The target is a Cupin type-2 domain-containing protein.

Target sequence: MSTSITNDFETRRYRLADVAKKGDVATRTPIYSTDSTSGVVWVLKPGQEIKPHGHAKADDIWICIQGEGVFYPTPNEQRPITKGDIIVSAKGMCHGMKNTGTEDFIFVGILAPVPADYFPIEG

Starting binder sequence: QTLVEIARTNSPAGERVRQAVYEVIDYKFIFLQLRYNKLEFQGKLSREELEFHLGKVEEYISIAEGYALSDALIEELKSFRKEVREALAQ

Predicted complex (target, then binder):
């Protein structure tokens, strides 16, 4: 069974500062996973990138918490994104981003449903 | 022709094998990290737990490299391995 959530409240509550990790590349840290959805936090240092990709069987919802960057709605297009943006990439839609700002870019990503079929998208 | 050999080709069959293996490894990696983070939060990352996680992530790296999975996933796996190695060094 693939769930990290129970009725115990301590398994249901997370603080981003406790779960967010960064590294030498754009870093995805899982927050939780259930039979229905999974949630991650992404941290990108300035200049780090998530390359264009899609999920054939899942929506990917990005909730932007901190920073400024550019989003890739297609592999050849860039649109500015910032703290406060909510970006929905429905099944198969291209998404990716680059941190073009001076501070870490942080967003929560939710995949619904799981499992998601990841595939890279090239221009 | 083995699945690894097929996965390394630039063909629709190779892409299908890479995608299937990617999904398995990504799924296993998600739950490995969830387990690690829970133990870390609880202050229960013993040397034995660190060595367990190191062994698993090295296994996932070996599989990911062997099947020529995406560079992004391999880099994430290696970043986690670095985190575990640093924790073991303390």
């Amino acid at each position: 069974m693939s769930t990290s959530i129970t009725n115990d409240f301590e398994t249901r509550r997370y603080r981003l500062a406790d779960v967010a990790k960064k590294g030498d590349v754009a870093t995805r840290t899982p927050i939780y996973s259930t039979d229905s959805t999974s949630g991650v936090v992404w941290v990108l240092k300035p200049g780090q990138e998530i390359k264009p990709h899609g999920h054939a069987k899942a929506d990917d919802i990005w909730i932007c918490i901190q920073g400024e960057g550019v989003f890739y709605p297609t592999p050849n297009e860039q649109r500015p994104i910032t703290k406060g943006d909510i970006i929905v990439s429905a099944k198969g839609m291209c998404h990716g981003m680059k941190n073009t700002g001076t501070e870490d870019f942080i967003f929560v990503g939710i995949l619904a449903p799981v499992p998601a079929d990841y595939f890279p998208i090239e221009g | 022709q083995t699945l690894v050999e097929i996965a390394r080709t630039n063909s629709p069959a190779g892409e299908r094998v890479r995608q299937a293996v990617y999904e398995v490894i990504d799924y296993k990696f998600i739950f490995l990290q969830l387990r690690y983070n829970k133990l870390e939060f609880q202050g229960k990352l013993s040397r034995e737990e660190l060595e367990f996680h190191l062994g698993k992530v090295e296994e996932y790296i070996s599989i990911a490299e062997g099947y020529a999975l995406s560079d992004a996933l391999i880099e994430e796996l290696k970043s986690f391995r670095k985190e575990v190695r640093e924790a073991l060094a303390q």

All structures and binding effects described here were computed, and none was measured.

The first trial swapped E to I at binder position 23 and D to G at position 26. E23 had sat near the target's like-charged D117, while D26 had formed a salt bridge with its R28. The variant was predicted to bind less tightly than the starting design, which remained the current lead. No reliable bound structure emerged. Losing the bridge and putting flexible glycine in a helix may both have hurt.

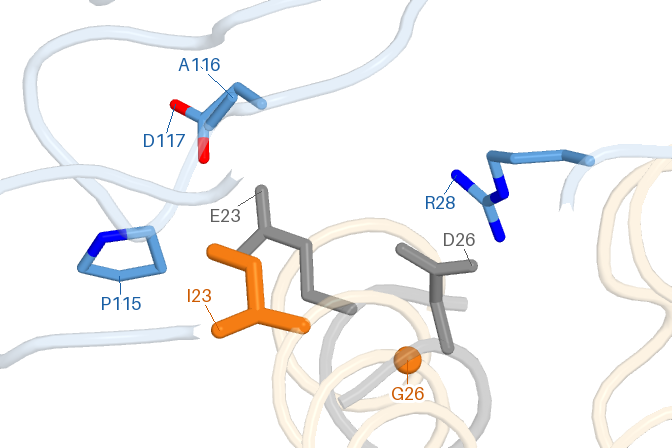
E to I at position 23 and D to G at position 26, with old side chains in gray, new ones in orange, and target R28, P115, A116 and D117 in blue. The close-ups each come from a single predicted structure, whose polar contacts are dashed; the text goes by what most predictions agree on, which may be fewer bonds.

Next came S to R at position 79 and K to E at position 82, both in helix 4. S79 had no consistent partner, and K82 had paired with target D24. Compared with the current lead, the swaps were predicted to reduce affinity. The variant could not be placed with confidence, though repulsion between the new glutamate and D24 was a plausible cause.

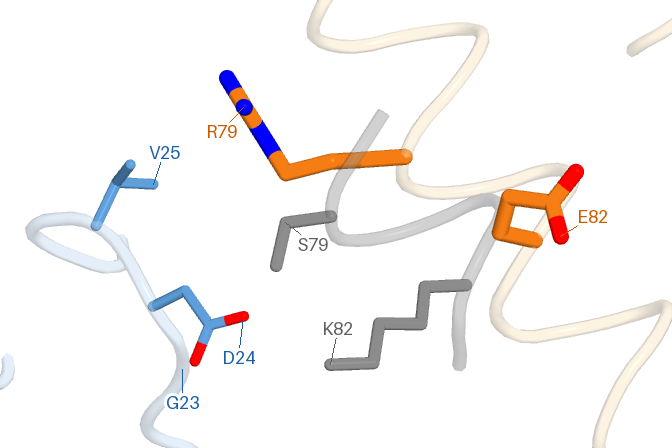
S to R at position 79 and K to E at position 82, beside target G23, D24 and V25.

The third trial combined D to Q at position 26, the partner of target R28, with S to Q at the unengaged position 79. With these swaps, the modelled binder held the target more firmly and became the current lead. Q26 hydrogen-bonded to R28, while Q79 rested against target V25 and hydrogen-bonded to target T27. Binder E23 also gained a salt bridge to target K57. Glutamine's longer reach at 79 may have supplied contacts that serine could not.

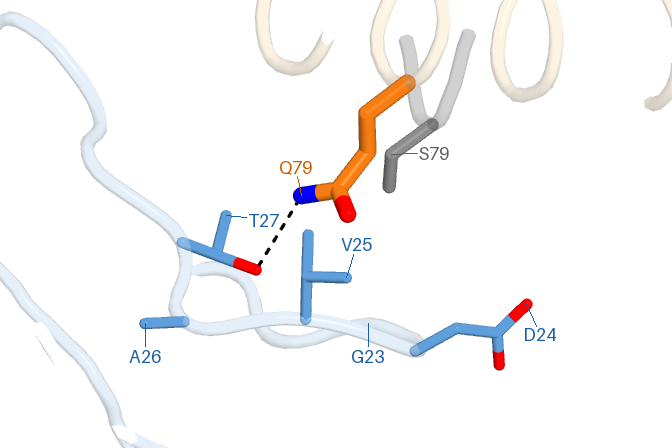
S to Q at position 79, with the target stretch from G23 to T27.

In helix 2, I to V at position 30 was paired with Y to P at position 36. I30 had leaned on target P30, and Y36 had grazed target K21. The predicted complex was far weaker than the current lead's, and its geometry was uncertain. Proline probably disrupted the helix, although the smaller valine could also have contributed.

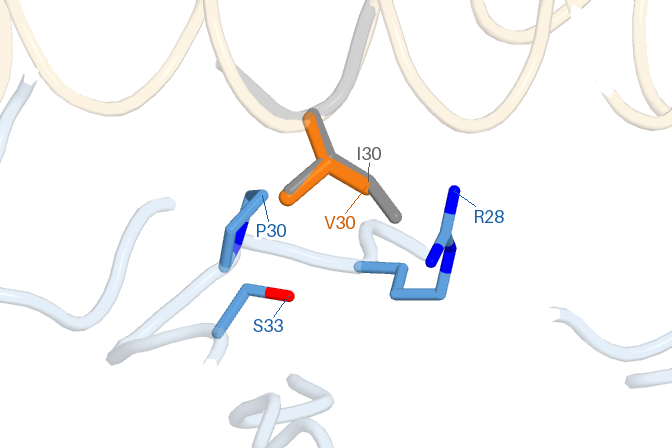
I to V at position 30, overlaid on the earlier design's pose near target R28, P30 and S33.

The swap of Y to R at position 27 replaced a ring that had no lasting contact with the target. It was predicted to enhance affinity and was carried forward. The arginine only brushed target S33, T34 and D35, so direct contacts explained little. Attraction to the negative D35 may have helped.

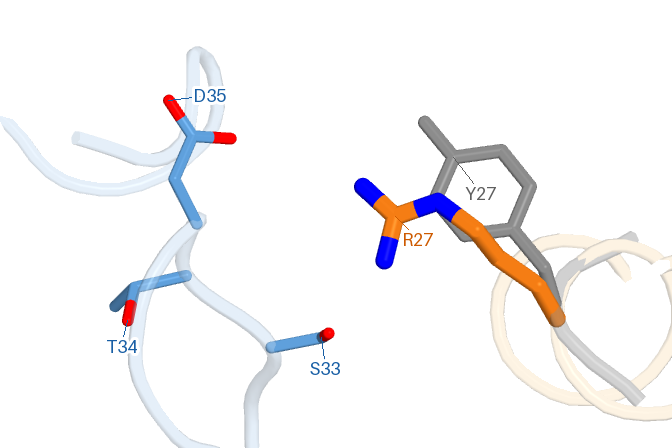
Y to R at position 27, near target S33, T34 and D35.

The sixth trial made two swaps, S to P at position 70 and E to Q at position 76. S70, in a loop, had lain against target Y118, and E76 had formed a salt bridge with target R28. The modelled binder held on far more firmly and became the current lead.

P70 kept the Y118 contact, while Q76 hydrogen-bonded to the target backbone at A26 and R28 and nestled against its W42. Binder F31 also reached target M1, and binder Q79 added contact with target G23 and a hydrogen bond to the backbone of target D24. Glutamine can donate hydrogen bonds that charged glutamate cannot, and proline may have stiffened the loop, but neither swap was tested alone.

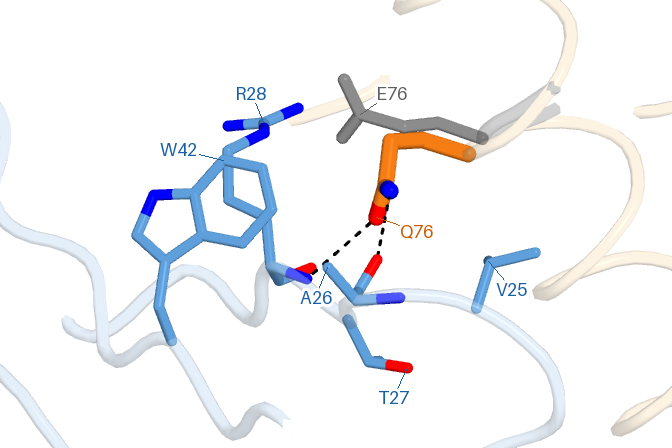
E to Q at position 76, with target V25 through R28 and W42.

Then came F to W at position 29 and E to D at position 40. F29 had skimmed target R28, and E40 had made a salt bridge with target K21. This variant was predicted to bind much less tightly than the current lead. Neither new residue kept a consistent contact, and binder Q76 lost target W42. Aspartate may have been too short to reach K21, though the bulky tryptophan could share the blame.

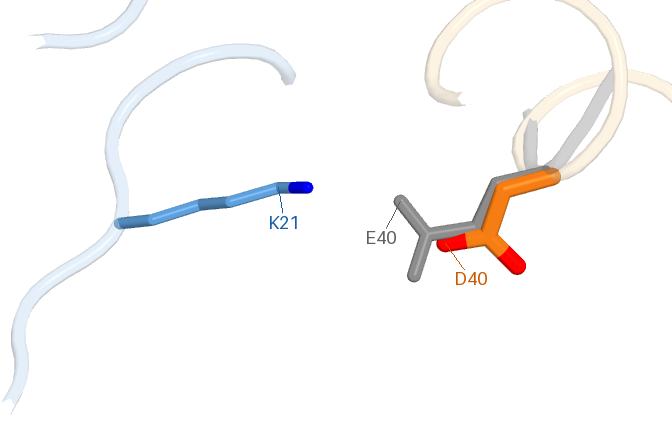
E to D at position 40, with target K21.

The eighth trial swapped E to F at position 75, where glutamate had rested on target V25. Computed affinity fell below that of the current lead. Although a ring might seem a natural partner for valine, it made only glancing contact, so the swap probably exposed a greasy group for little return.

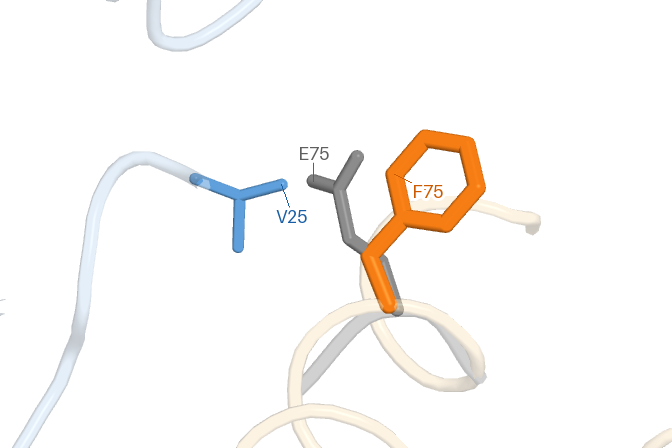
E to F at position 75, beside target V25.

The swap of Q to D at position 26 put the starting residue back in place of a glutamine that hydrogen-bonded to target R28. With it, the binder was predicted to grip more firmly, and this became the current lead. The salt bridge to R28 returned, and binder R27 gained contact with target V114. A negative charge apparently suited R28 better than a neutral amide, suggesting that the third trial's gain had come from Q79.

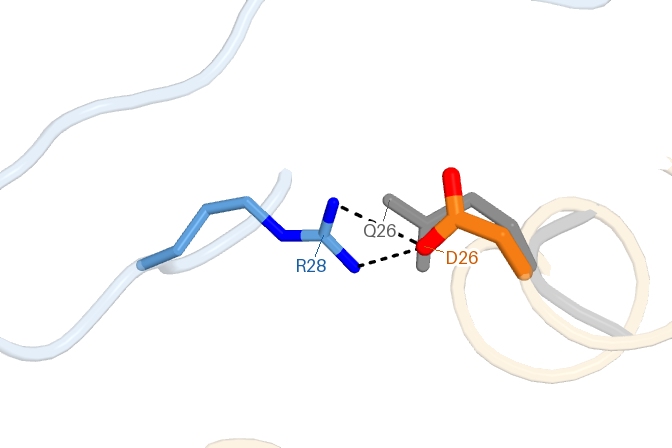
Q to D at position 26, with target R28.

The tenth trial swapped R to V at position 27. By now, this arginine hydrogen-bonded to the target's S33 and T34 backbone, besides touching its V114. The modelled complex was less tight than the current lead's. Valine merely grazed target P115, and its short, nonpolar side chain presumably could not replace arginine's reach or hydrogen bonds.

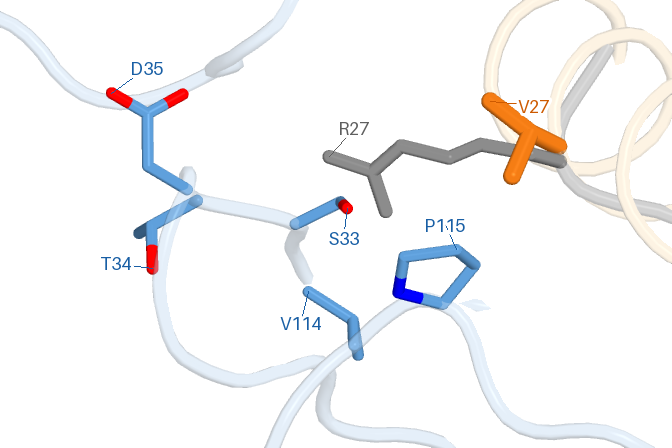
R to V at position 27, among target S33, T34, D35, V114 and P115.

Next was L to Y at position 34, where leucine had nestled against target P30, I31 and Y32. Relative to the current lead, the swap was expected to reduce affinity. Tyrosine lay against target S4 and Y14 instead, suggesting that the larger, more polar side chain fitted poorly in leucine's place.

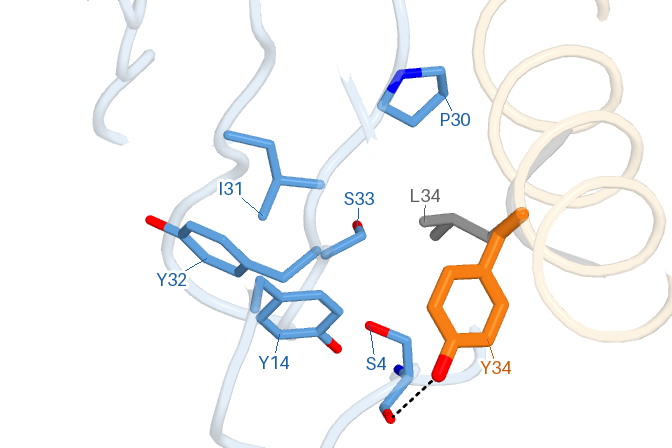
L to Y at position 34, with target S4, Y14 and P30 through S33.

The swap of F to V at position 41 removed a ring that had leaned on target D18. The modelled binder held the target about as firmly, and the current lead stayed. Valine scarcely reached D18, so that contact probably contributed little.

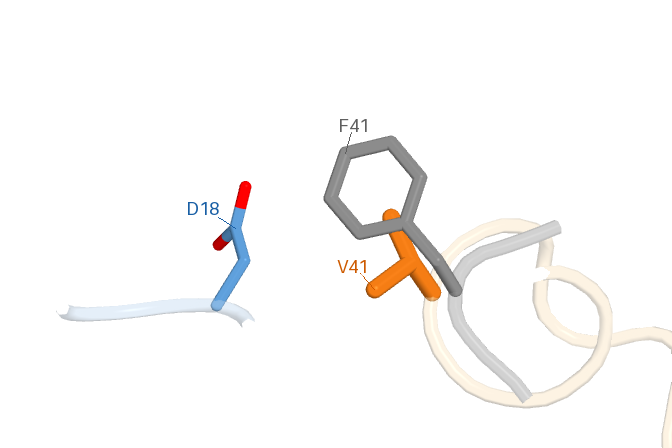
F to V at position 41, beside target D18.

The thirteenth trial, E to D at position 75, shortened the side chain resting on target V25. The variant was predicted to bind about as tightly as the current lead and was not carried forward. Aspartate only brushed V25, and binder F31 lost target M1. Keeping an acidic group here may have mattered more than close packing.

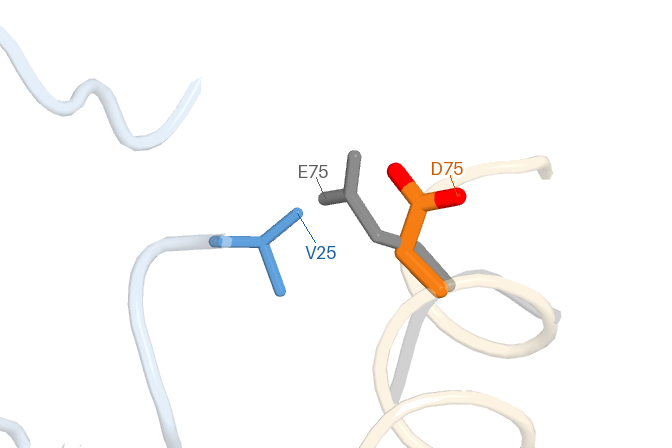
E to D at position 75, next to target V25.

Another trial joined Y to R at position 22 with D to H at position 26. Y22 had lain against target D117 and Y118, and D26 had paired with target R28. Predicted affinity dropped far below the current lead's. R22 kept only Y118, and H26 made a hydrogen bond in place of the salt bridge.

Binder R27 also lost its hydrogen bonds, while binder E23 traded target K57 for a backbone hydrogen bond at target D117, close to that residue's negative charge. Removing the acid facing R28 probably hurt, but its share could not be separated.

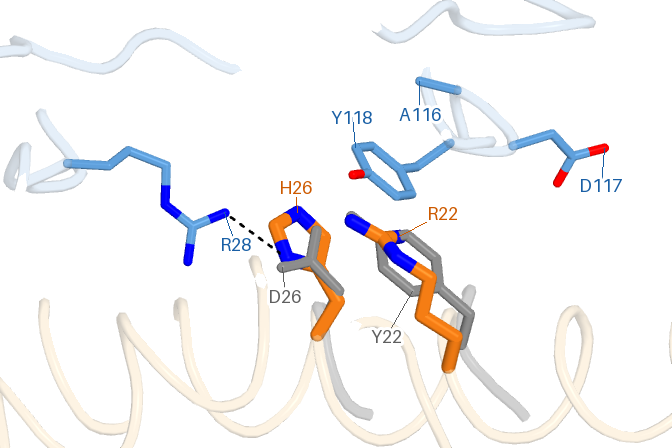
Y to R at position 22 and D to H at position 26, with target R28 and A116 through Y118.

The swap of E to L at position 75 again replaced the glutamate touching target V25. The binder's computed hold was weaker than the current lead's, and leucine hardly met V25. Farther away, binder Q19 lost its hydrogen bond to target Y118, binder Y22 left target D117, and binder E23 shifted from target K57 to the backbone of those two residues. As with phenylalanine, a hydrophobic group seemed a poor substitute for the acid.

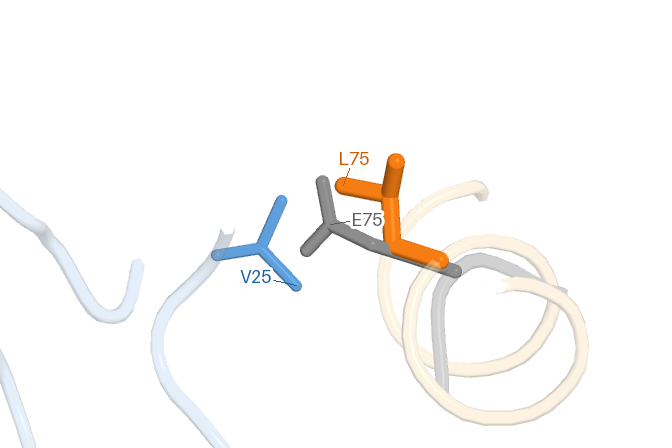
E to L at position 75, near target V25.

The sixteenth trial paired E to L at position 15, which had no regular target partner, with L to F at position 34, which sat against target P30, I31 and Y32. The variant was predicted to bind less tightly than the current lead. Phenylalanine kept those neighbours and added target S33, but binder Y22, E23 and R27 each lost an interaction. The ring may have nudged helix 2 out of place, though an effect from position 15 could not be excluded.

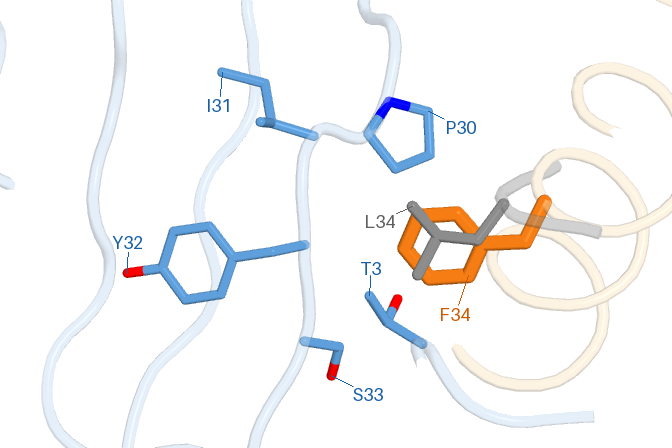
L to F at position 34, with target T3 and P30 through S33.

Then L to V at position 34 was combined with P to L at position 70. The old residues had touched the target's P30 to Y32 stretch and its Y118, respectively. The pair was predicted to reduce affinity sharply against the current lead. Valine only skimmed that stretch and target T3, while L70 kept Y118 and added target P120. Looser packing, a floppier loop or both could have been responsible.

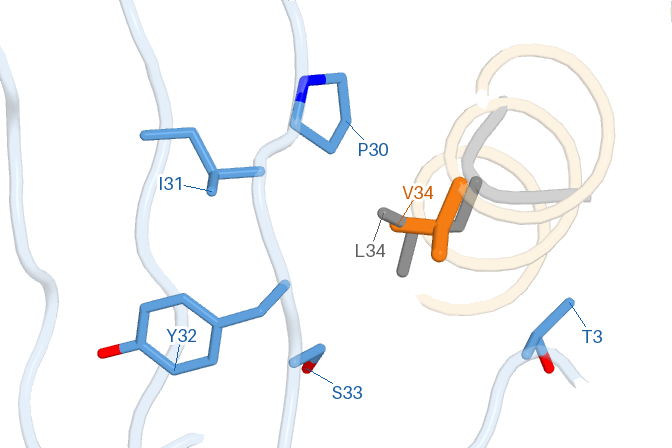
L to V at position 34, near target T3 and P30 through S33.

The eighteenth trial combined L to Y at position 34 with Q to S at position 79. L34 had covered target P30 to Y32, while Q79 had touched target G23 and V25 and hydrogen-bonded to the D24 backbone between them. The modelled binder held on far less firmly than the current lead. Tyrosine turned to target S4, hydrogen-bonding with it, and serine just grazed target V25 and T27. The loss exceeded that from tyrosine alone, suggesting that glutamine's reach at 79 mattered.

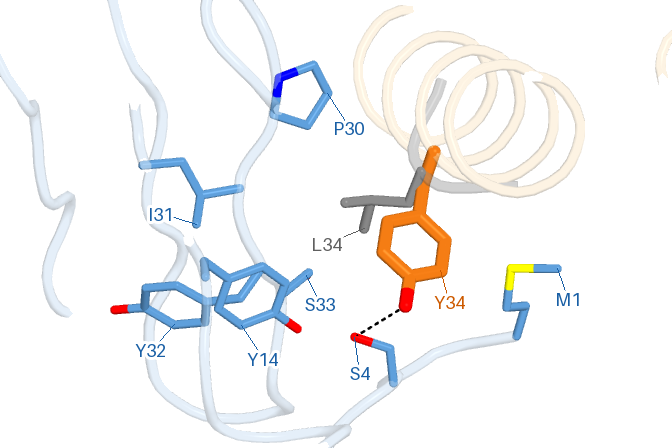
L to Y at position 34, with target M1, S4, Y14 and P30 through S33.

The best design overall came from the ninth trial and was predicted to bind far more tightly than the start. It carried Y to R at position 27, S to P at position 70, E to Q at position 76 and S to Q at position 79, with aspartate back at 26.

Final binder sequence: QTLVEIARTNSPAGERVRQAVYEVIDRKFIFLQLRYNKLEFQGKLSREELEFHLGKVEEYISIAEGYALPDALIEQLKQFRKEVREALAQ

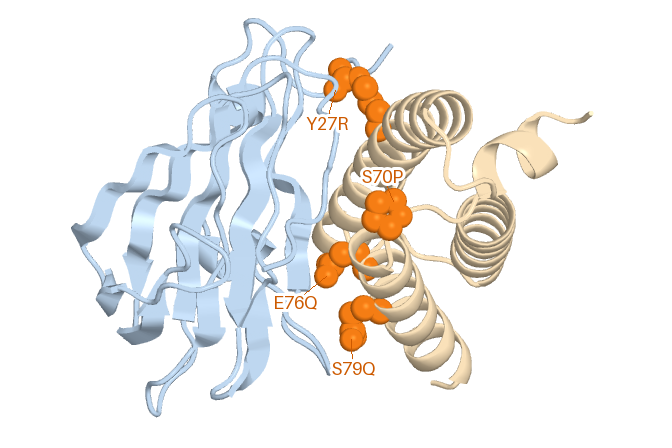
The whole final complex, with the target in pale blue, the binder in pale orange and side chains that differ from the start as orange spheres.

Against this target, the predictions favored an interface carried by binder helices 2 and 4. On helix 2, they preferred aspartate at 26 facing target R28, arginine at 27 reaching target S33, T34 and V114, and leucine at 34 fitted against target P30 to Y32. On helix 4, they favored glutamines at 76 and 79, long enough to hydrogen-bond to the target backbone between D24 and R28, although Q76 was only introduced alongside the loop proline at 70. Position 75 did best with an acid, while 41 tolerated a smaller side chain.

The evidence for keeping the binder's Y22 and I30 packing and its E23, E40 and K82 salt bridges was less direct, coming from paired swaps. The predictions argued against hydrophobic residues at 27 or 75 and tyrosine at 34, and more tentatively against other size changes at 34 and glycine or proline within helix 2.